# Reshaping a nanobody against mycothiol acetyltransferase, one swap at a time

The target is mycothiol acetyltransferase from the Terrabacteria group, the enzyme that completes the synthesis of the protective thiol mycothiol. The binder is a nanobody of 118 residues. Structures and effects alike are computed from models of the interface; none of them is an experimental measurement.

Target sequence: MASLPLRPARVTDPAEVECLYDICLRTGADGGDATARYRDPRLLGEVYLGAYLALEPDLAFVVDDGTGAVGYVIGTADTREFEARSEREWWPALRERYPLDSFPEGSEDHGLVAQIHSRGPAEQAVVDLYPAHLHVDLLPQAQGGGNGRRLLETLFDALRERGVPGVHLGVSETNASAIGFYEHLGFERLAVPQGYVLGLKL

Starting nanobody: QVQLVESGGGLVQAGGSLRLSCAASGSIRGIFLMGWYRQAPGKERELVAAIGTKSSKTYYADSVKGRFTISRDNAKNTVYLQMNSLKPEDTAVYYCAAYRLLSGKLYWGQGTQVTVSS

Co-folded model of the target and the binder:
Amino acid sequence: MASLPLRPARVTDPAEVECLYDICLRTGADGGDATARYRDPRLLGEVYLGAYLALEPDLAFVVDDGTGAVGYVIGTADTREFEARSEREWWPALRERYPLDSFPEGSEDHGLVAQIHSRGPAEQAVVDLYPAHLHVDLLPQAQGGGNGRRLLETLFDALRERGVPGVHLGVSETNASAIGFYEHLGFERLAVPQGYVLGLKL
Amino acid sequence: QVQLVESGGGLVQAGGSLRLSCAASGSIRGIFLMGWYRQAPGKERELVAAIGTKSSKTYYADSVKGRFTISRDNAKNTVYLQMNSLKPEDTAVYYCAAYRLLSGKLYWGQGTQVTVSS
């Protein structure tokens, strides 16, 4: 199976939303399964997925192998606007649900909870040129056959229709496979004080 | 911790209309999707219509497209299902549902009977 059917995410179907949270968890260890790392299986999705499904549903796309979604791309056309909306409509409820002492210090869960409580805005120099951003995750059975490229190109087309001049993403600097994939698509490394950020002009 | 109160069900002739309402209360922060399911005797409960509380993105099952309209009054935390051109096949118990994305938990109302006579 080289190429899988691609479609908009069914963000109004709770079963599909739960499926996407599961994909997020099972790809959350530099593309590998993060299930064993976390006591709370929803926490990764709450930090990296849920706000996009709730606030930017028209920029969510999946590949489906006949059993359901097995990979997704999500994003926003305007990172600053998305950050502001998320501070009003997403993060406050999570901060109440997950106080800083919810998990032991040193646990993987605590690291995510710390991020919930300490949100920094994207670097202005990045968003000036690359105002959109994205996340993409594929289960092993969806990898290969160009599915990652097809998901990204679908999002790029949606962003171009909106007049968006550029898109960025964060990636782990130790994830050489993902970095190579993005660079092959034309992403370039951006200078930032922390993290590893790639950008693509649209 | 989320309470859903439905109203508006009843008996109606084929071709007629009904409007269902569902008011949400309690721990409603974190609810990003509300909708209506239905269950006919001997059938599985099926999703009929849904609406995103922040995005206004809607969904309709194929069997009801063009006849049913879901809407939301955010100030009242209430969703409505306008059901037009009703058919005997629409006869079911209709359940309001709220999906609390922050917990992955689906909350249900007690259901309201809709009966469409030929």

Residue numbers run sequentially along each chain, so the nanobody's do not follow an antibody numbering scheme.

## The site

The nanobody sits on a largely helical face of the enzyme. At its middle is a greasy patch that includes the target's Ala54, Leu55, Trp90 and Leu94. Charged groups ring it: Glu18, Glu46 and Glu89 on the acidic side, Arg42 and Arg97 on the basic side. A loop edge carries Val11, Thr12, Pro57 and Asp58.

In the starting model, all three of the binder's CDR loops take part. In CDR1, Phe32 lies against the target's Ala54 and Trp90, while Arg29 pairs with Glu96. In CDR2, Lys54 reaches Leu55 and Glu89, and Lys57 forms a salt bridge with Asp58. In CDR3, Tyr99, Leu101 and Leu102 cover much of the helical surface.

Each round tests one swap on the parent, meaning the best design so far. A swap that improves on the parent is carried forward; otherwise the parent stays.

## Round 1: Tyr99Lys

Tyr99 is in CDR3 of the binder. Its side chain rests against the target's Pro14, Val17 and Glu18, and it also hydrogen-bonds to Glu18. The swap puts a long, positively charged chain in place of the aromatic ring.

Tyr99Lys is expected to lower affinity for the target, and by a large margin, so the parent is unchanged. In the model, Lys99 holds no lasting contact with the enzyme, not even with the oppositely charged Glu18. The binder shifts, and Leu101 loses both its contact with Tyr21 and its backbone hydrogen bond to Arg42. A likely reason is that lysine cannot replace the broad surface of the tyrosine ring.

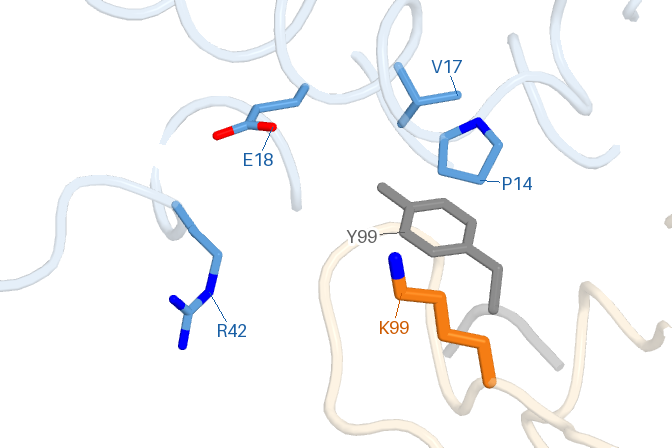
Close-up of Tyr99Lys, with the old side chain in gray, the new one in orange and the target's Pro14, Val17, Glu18 and Arg42 in blue. Each close-up shows one of several predicted models, with close polar atoms joined by dashes; only those that persist from model to model count as bonds in the text.

## Round 2: Tyr99Ile

The same tyrosine, with the same contacts to Pro14, Val17 and Glu18, is now exchanged for isoleucine. This side chain is greasy but smaller, with neither a ring nor a hydroxyl.

Applied to the parent, Tyr99Ile strongly disfavors binding, according to the prediction, and it is not kept. The model does not settle on a reliable placement, so there are no new contacts to interpret. Isoleucine lacks tyrosine's ring and its hydrogen-bonding group, and either loss could plausibly matter. The two swaps tried here cannot separate them.

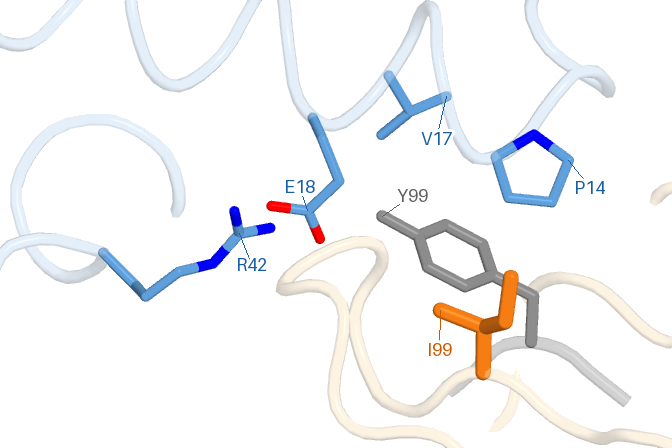
Close-up of Tyr99Ile, with the target's Pro14, Val17, Glu18 and Arg42.

## Round 3: Leu101Lys

Leu101, also in CDR3, lies against the target's Tyr21, Gly50 and Trp90, and its backbone hydrogen-bonds to Arg42. Lysine brings a positive charge into these surroundings.

The modelled verdict is strongly destabilizing for binding, and the parent stays as it was. No trustworthy position emerges for the altered binder, so the fate of the old contacts is unknown. The probable difficulty is a full charge where leucine had largely nonpolar neighbors, with the like-charged Arg42 close by.

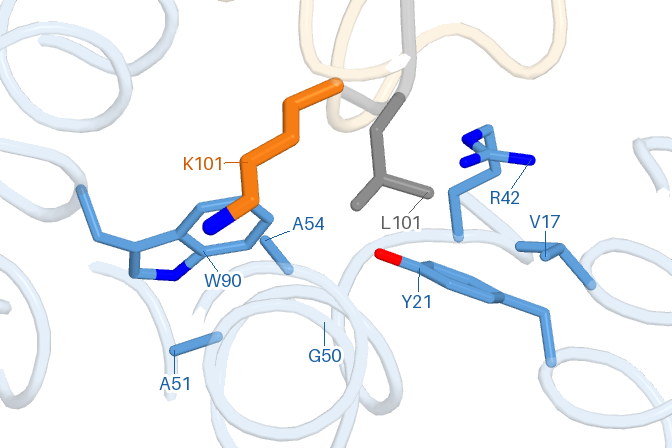
Close-up of Leu101Lys, laid onto the earlier design's pose, with the target's Val17, Tyr21, Arg42, Gly50, Ala51, Ala54 and Trp90.

## Round 4: Phe32Tyr

Phe32, in CDR1, sits against the target's Ala54 and Trp90. Tyrosine keeps the ring and adds a hydroxyl.

Phe32Tyr is expected to leave affinity for the target about where it was, and the parent is retained. Tyr32 keeps both contacts, and its side chain gains a hydrogen bond to the backbone of Glu89. That the extra bond brings no predicted benefit may reflect the cost of drawing a hydroxyl away from water.

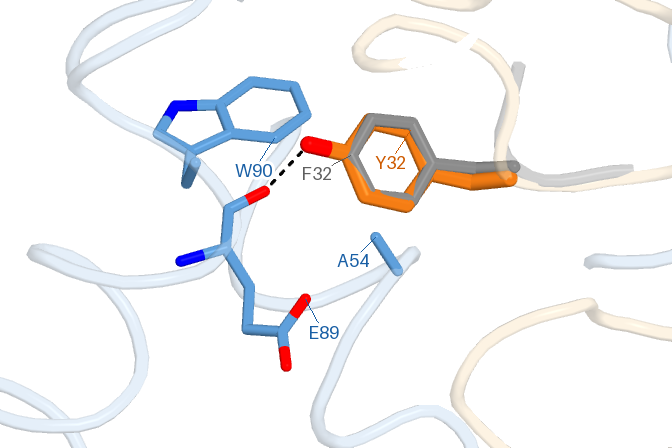
Close-up of Phe32Tyr, with the target's Ala54, Glu89 and Trp90.

## Round 5: Gly104Ser

Gly104 lies near the end of CDR3 and makes only glancing contact with the target's Glu18 and Arg42. Serine adds a small polar side chain.

Applied to the parent, Gly104Ser is predicted to disfavor binding heavily, and it goes no further. The modelled complex has no dependable arrangement, so contacts cannot explain the result. One possibility is that the loop relies on glycine's small size or flexibility at this point.

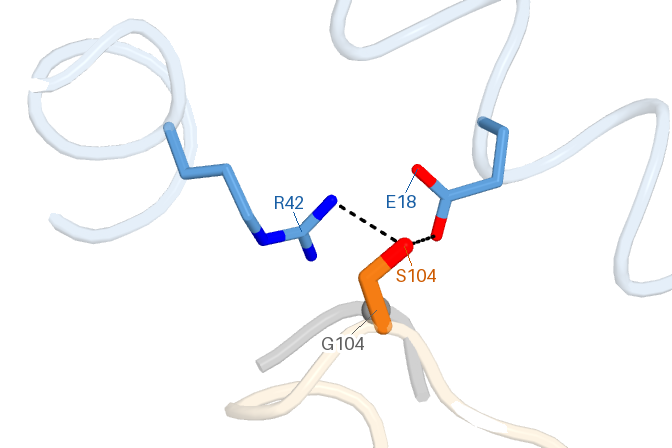
Close-up of Gly104Ser, with the target's Glu18 and Arg42.

## Round 6: Leu101Glu

Round 6 returns to Leu101, which still touches Tyr21, Gly50 and Trp90 and holds Arg42 through its backbone. This time the incoming charge is negative, which might suit the nearby arginine.

The computed effect is strongly destabilizing for binding, and the parent does not change. Again the model offers no reliable pose. Since lysine and glutamate both fare badly, the sign of the charge seems to matter less than having a full charge here at all.

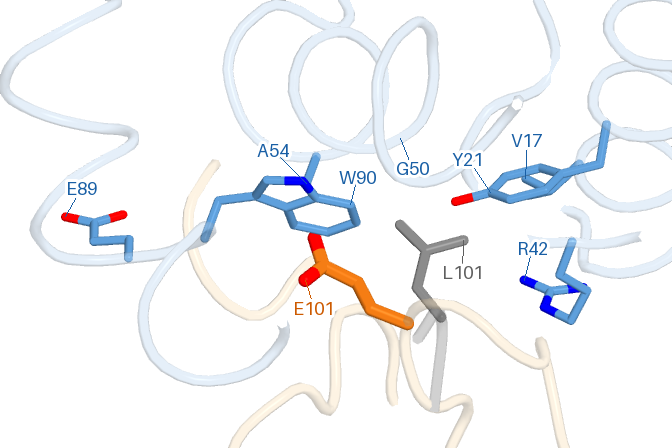
Close-up of Leu101Glu, laid onto the earlier design's pose, with the target's Val17, Tyr21, Arg42, Gly50, Ala54, Glu89 and Trp90.

## Round 7: Thr58Ser

Thr58, in CDR2, only grazes the target's Thr12. Serine keeps the hydroxyl and removes a methyl group.

Thr58Ser is expected to lower affinity for the target, though less severely than the CDR3 swaps above, and it is set aside. Ser58 grazes Thr12 just as threonine did, so the contacts do not account for the loss.

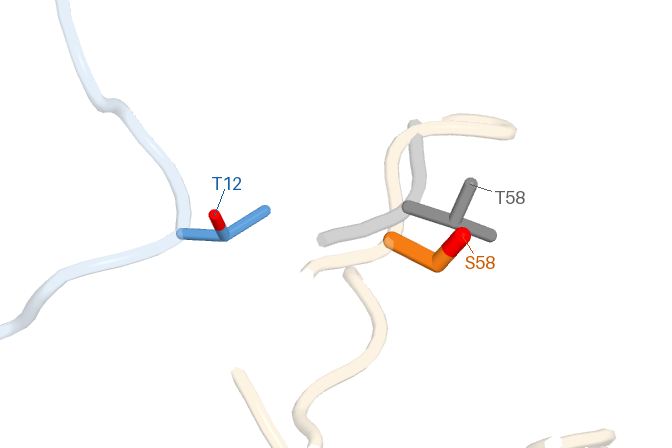
Close-up of Thr58Ser, with the target's Thr12.

## Round 8: Ile31Phe

Ile31 is in CDR1, next to Phe32, and has no lasting contact with the target. The swap replaces a branched aliphatic side chain with a larger aromatic one.

Applied to the parent, Ile31Phe strongly favors binding in the prediction, and it becomes the new parent. Phe31 does not settle on the enzyme either. The changes appear elsewhere: Lys57 reaches Val11, and the backbone of Leu102 hydrogen-bonds to Arg42, while Arg29 loses Ala93 and its salt bridge with Glu96, and Phe32 leaves Trp90. This mixed exchange does not explain so large a gain. An indirect effect of the bulkier side chain on the binder's own loops is possible, but unproven.

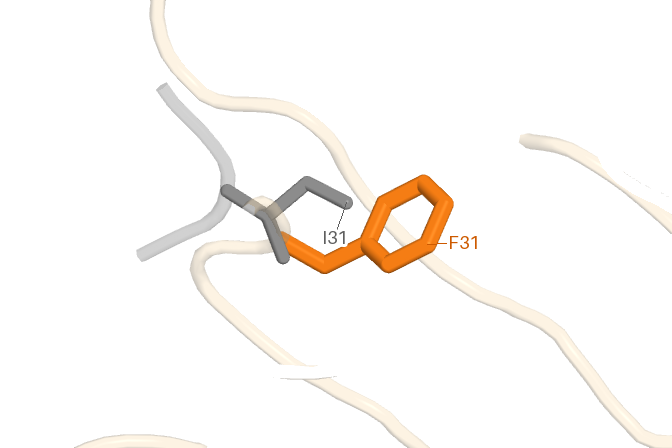
Close-up of Ile31Phe, where no target residue is close enough to be drawn.

## Round 9: Phe32Asp

In the new parent, Phe32 rests against the target's Leu53 and Ala54. Aspartate is shorter and negatively charged.

The predicted effect is strongly destabilizing for binding, so the parent with Phe31 remains. The model gives no pose worth reading in detail. The likely reason is simple: a charged side chain is a poor substitute for an aromatic one facing leucine and alanine.

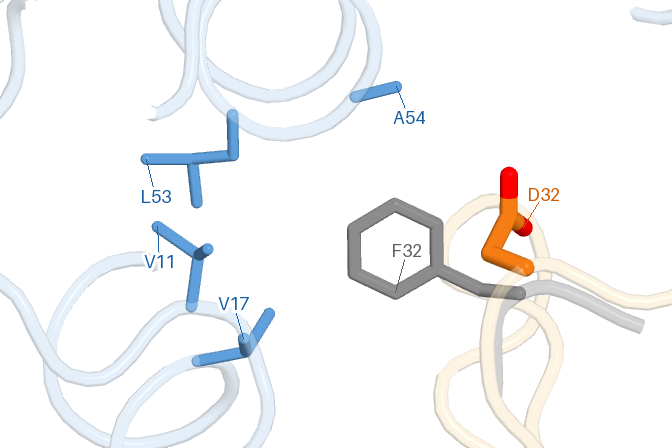
Close-up of Phe32Asp, with the target's Val11, Val17, Leu53 and Ala54.

## Round 10: Gly52Leu

Gly52, in CDR2, makes no steady contact with the enzyme. Leucine gives this position a sizeable greasy side chain.

Gly52Leu is expected to leave affinity for the target essentially intact, and the parent is kept. Leu52 does find the target's Val11 and Pro57, Arg29 pairs with Glu89, and Lys54 gains contacts. In exchange, Leu33 loses Pro14, Leu47 loses Asp13 and Lys57 loses Val11. The gains and losses may roughly cancel.

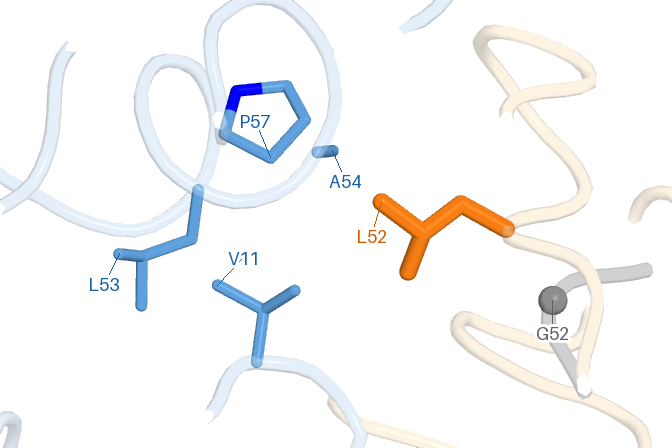
Close-up of Gly52Leu, with the target's Val11, Leu53, Ala54 and Pro57.

## Round 11: Tyr59Phe

Tyr59, at the edge of CDR2, touches the target's Thr12 only lightly in this parent. Phenylalanine keeps the ring and drops the hydroxyl.

Applied to the parent, Tyr59Phe is modelled as binding-neutral, so nothing is carried forward. Phe59 lies somewhat more firmly against Thr12. The tyrosine's hydroxyl, it seems, contributes little here.

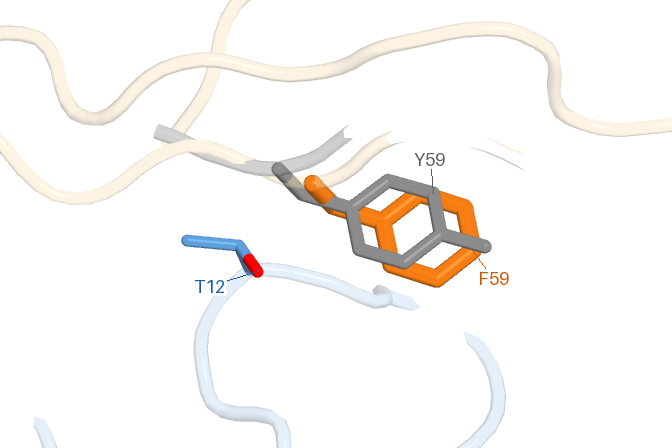
Close-up of Tyr59Phe, with the target's Thr12.

## Round 12: Leu101Thr

In the current parent, Leu101 contacts the target's Tyr21 and Trp90, with its backbone still bonded to Arg42. Threonine is smaller and polar, but uncharged.

The prediction is stabilizing for binding, a plain improvement, and Leu101Thr joins Ile31Phe in the parent. Thr101 hydrogen-bonds to Tyr21 and Glu46, stays against Tyr21 and keeps the backbone bond to Arg42. It gives up Trp90. Elsewhere, Phe32 reaches Val17 and Lys54 reaches Ala54 and Leu55, while Leu102 loses its backbone bond to Arg42. The new polar contacts probably repay the lost greasy one.

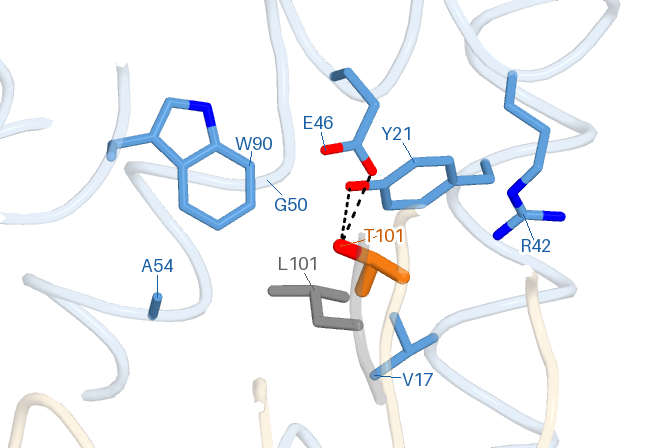
Close-up of Leu101Thr, with the target's Val17, Tyr21, Arg42, Glu46, Gly50, Ala54 and Trp90.

## Round 13: Tyr59Val

Tyr59 now rests against the target's Thr12. Valine removes the ring altogether and leaves a compact greasy side chain.

Tyr59Val is expected to leave affinity for the target much the same, and the parent stands. Val59 still meets Thr12. Together with the phenylalanine result, this suggests that a modest nonpolar contact is enough at this edge.

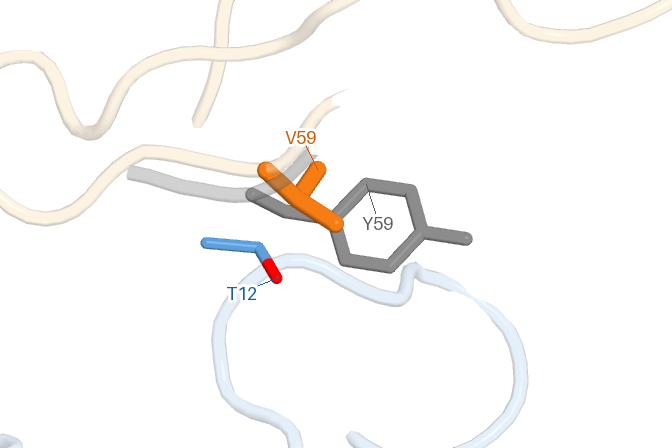
Close-up of Tyr59Val, with the target's Thr12.

## Round 14: Thr101Met

Thr101 hydrogen-bonds to the target's Tyr21 and Glu46, and its backbone holds Arg42. Methionine is longer, flexible and greasy.

Applied to the parent, Thr101Met disfavors binding by a clear margin, the model predicts, and threonine stays. Met101 touches far more of the enzyme, including Val17, Tyr21, Leu53, Ala54 and Trp90, and keeps the backbone bond to Arg42. What it lacks are the side-chain hydrogen bonds to Tyr21 and Glu46, which probably count for more than the added greasy contact.

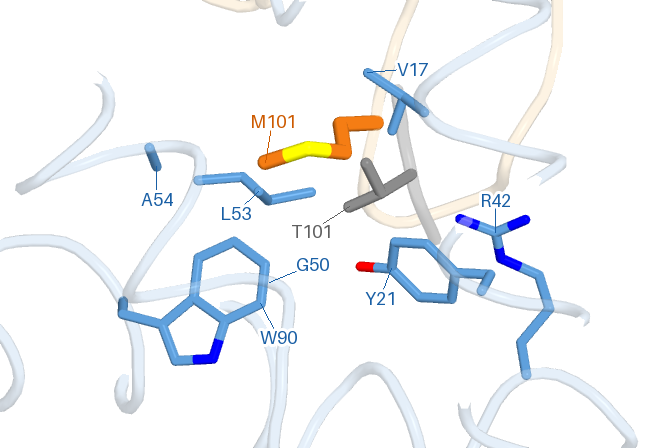
Close-up of Thr101Met, with the target's Val17, Tyr21, Arg42, Gly50, Leu53, Ala54 and Trp90.

## Round 15: Ser103Val

Ser103, in CDR3, just brushes the target's Arg42. Valine exchanges its hydroxyl for a branched nonpolar group.

The computed verdict is neutral for binding, and the parent is unchanged. Val103 brushes Arg42 as serine did, and Lys57 picks up a contact with Thr12. With so little contact at stake, a small effect is unsurprising.

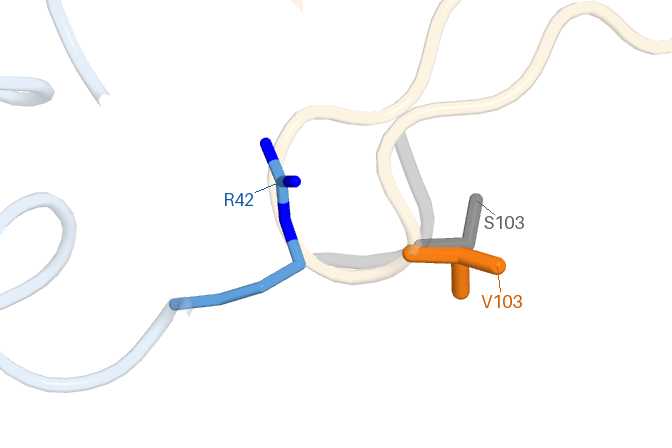
Close-up of Ser103Val, with the target's Arg42.

## The final design

The best design carries two swaps, Ile31Phe and Leu101Thr, and is predicted to bind far better than the starting nanobody.

Final nanobody: QVQLVESGGGLVQAGGSLRLSCAASGSIRGFFLMGWYRQAPGKERELVAAIGTKSSKTYYADSVKGRFTISRDNAKNTVYLQMNSLKPEDTAVYYCAAYRTLSGKLYWGQGTQVTVSS

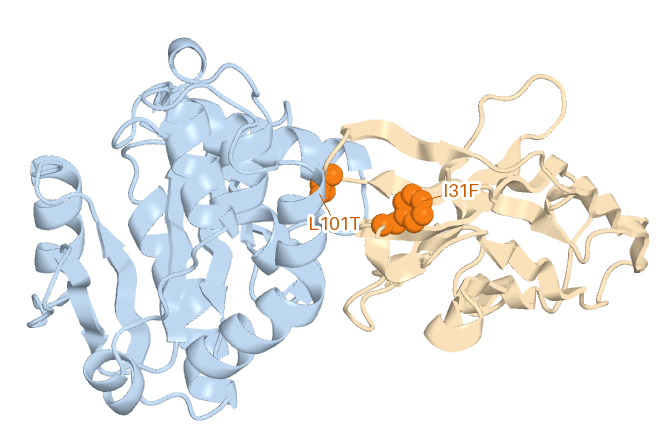
The whole final complex, with the target in pale blue, the binder in pale orange and the side chains that differ from the start as orange spheres.

## What this target wants from a binder

The predictions favor a CDR3 that keeps tyrosine at position 99, against the target's Pro14, Val17 and Glu18. Lysine and isoleucine both fail there by a wide margin, so neither length with charge nor greasiness alone is enough.

At position 101 they favor a small, uncharged polar side chain that can hydrogen-bond to Tyr21 and Glu46. Threonine is predicted to beat both leucine and methionine, which shows that more greasy contact is not always better. Lysine and glutamate are best avoided, although both were tried before Phe31 was in place.

Position 32 calls for an aromatic ring against the greasy patch around Ala54. Phenylalanine and tyrosine score alike, while aspartate does badly. Phenylalanine at position 31 helps greatly without touching the enzyme, a reminder that residues behind the interface can matter even when the contacts do not say why.

Glycine at 104 is worth keeping, at least over serine, and so is threonine at 58. Positions 52, 59 and 103 look tolerant of the swaps tried. Lys54 and Lys57 lie near the acidic Glu89 and Asp58, which suits their charge, but neither was varied, so their importance remains untested.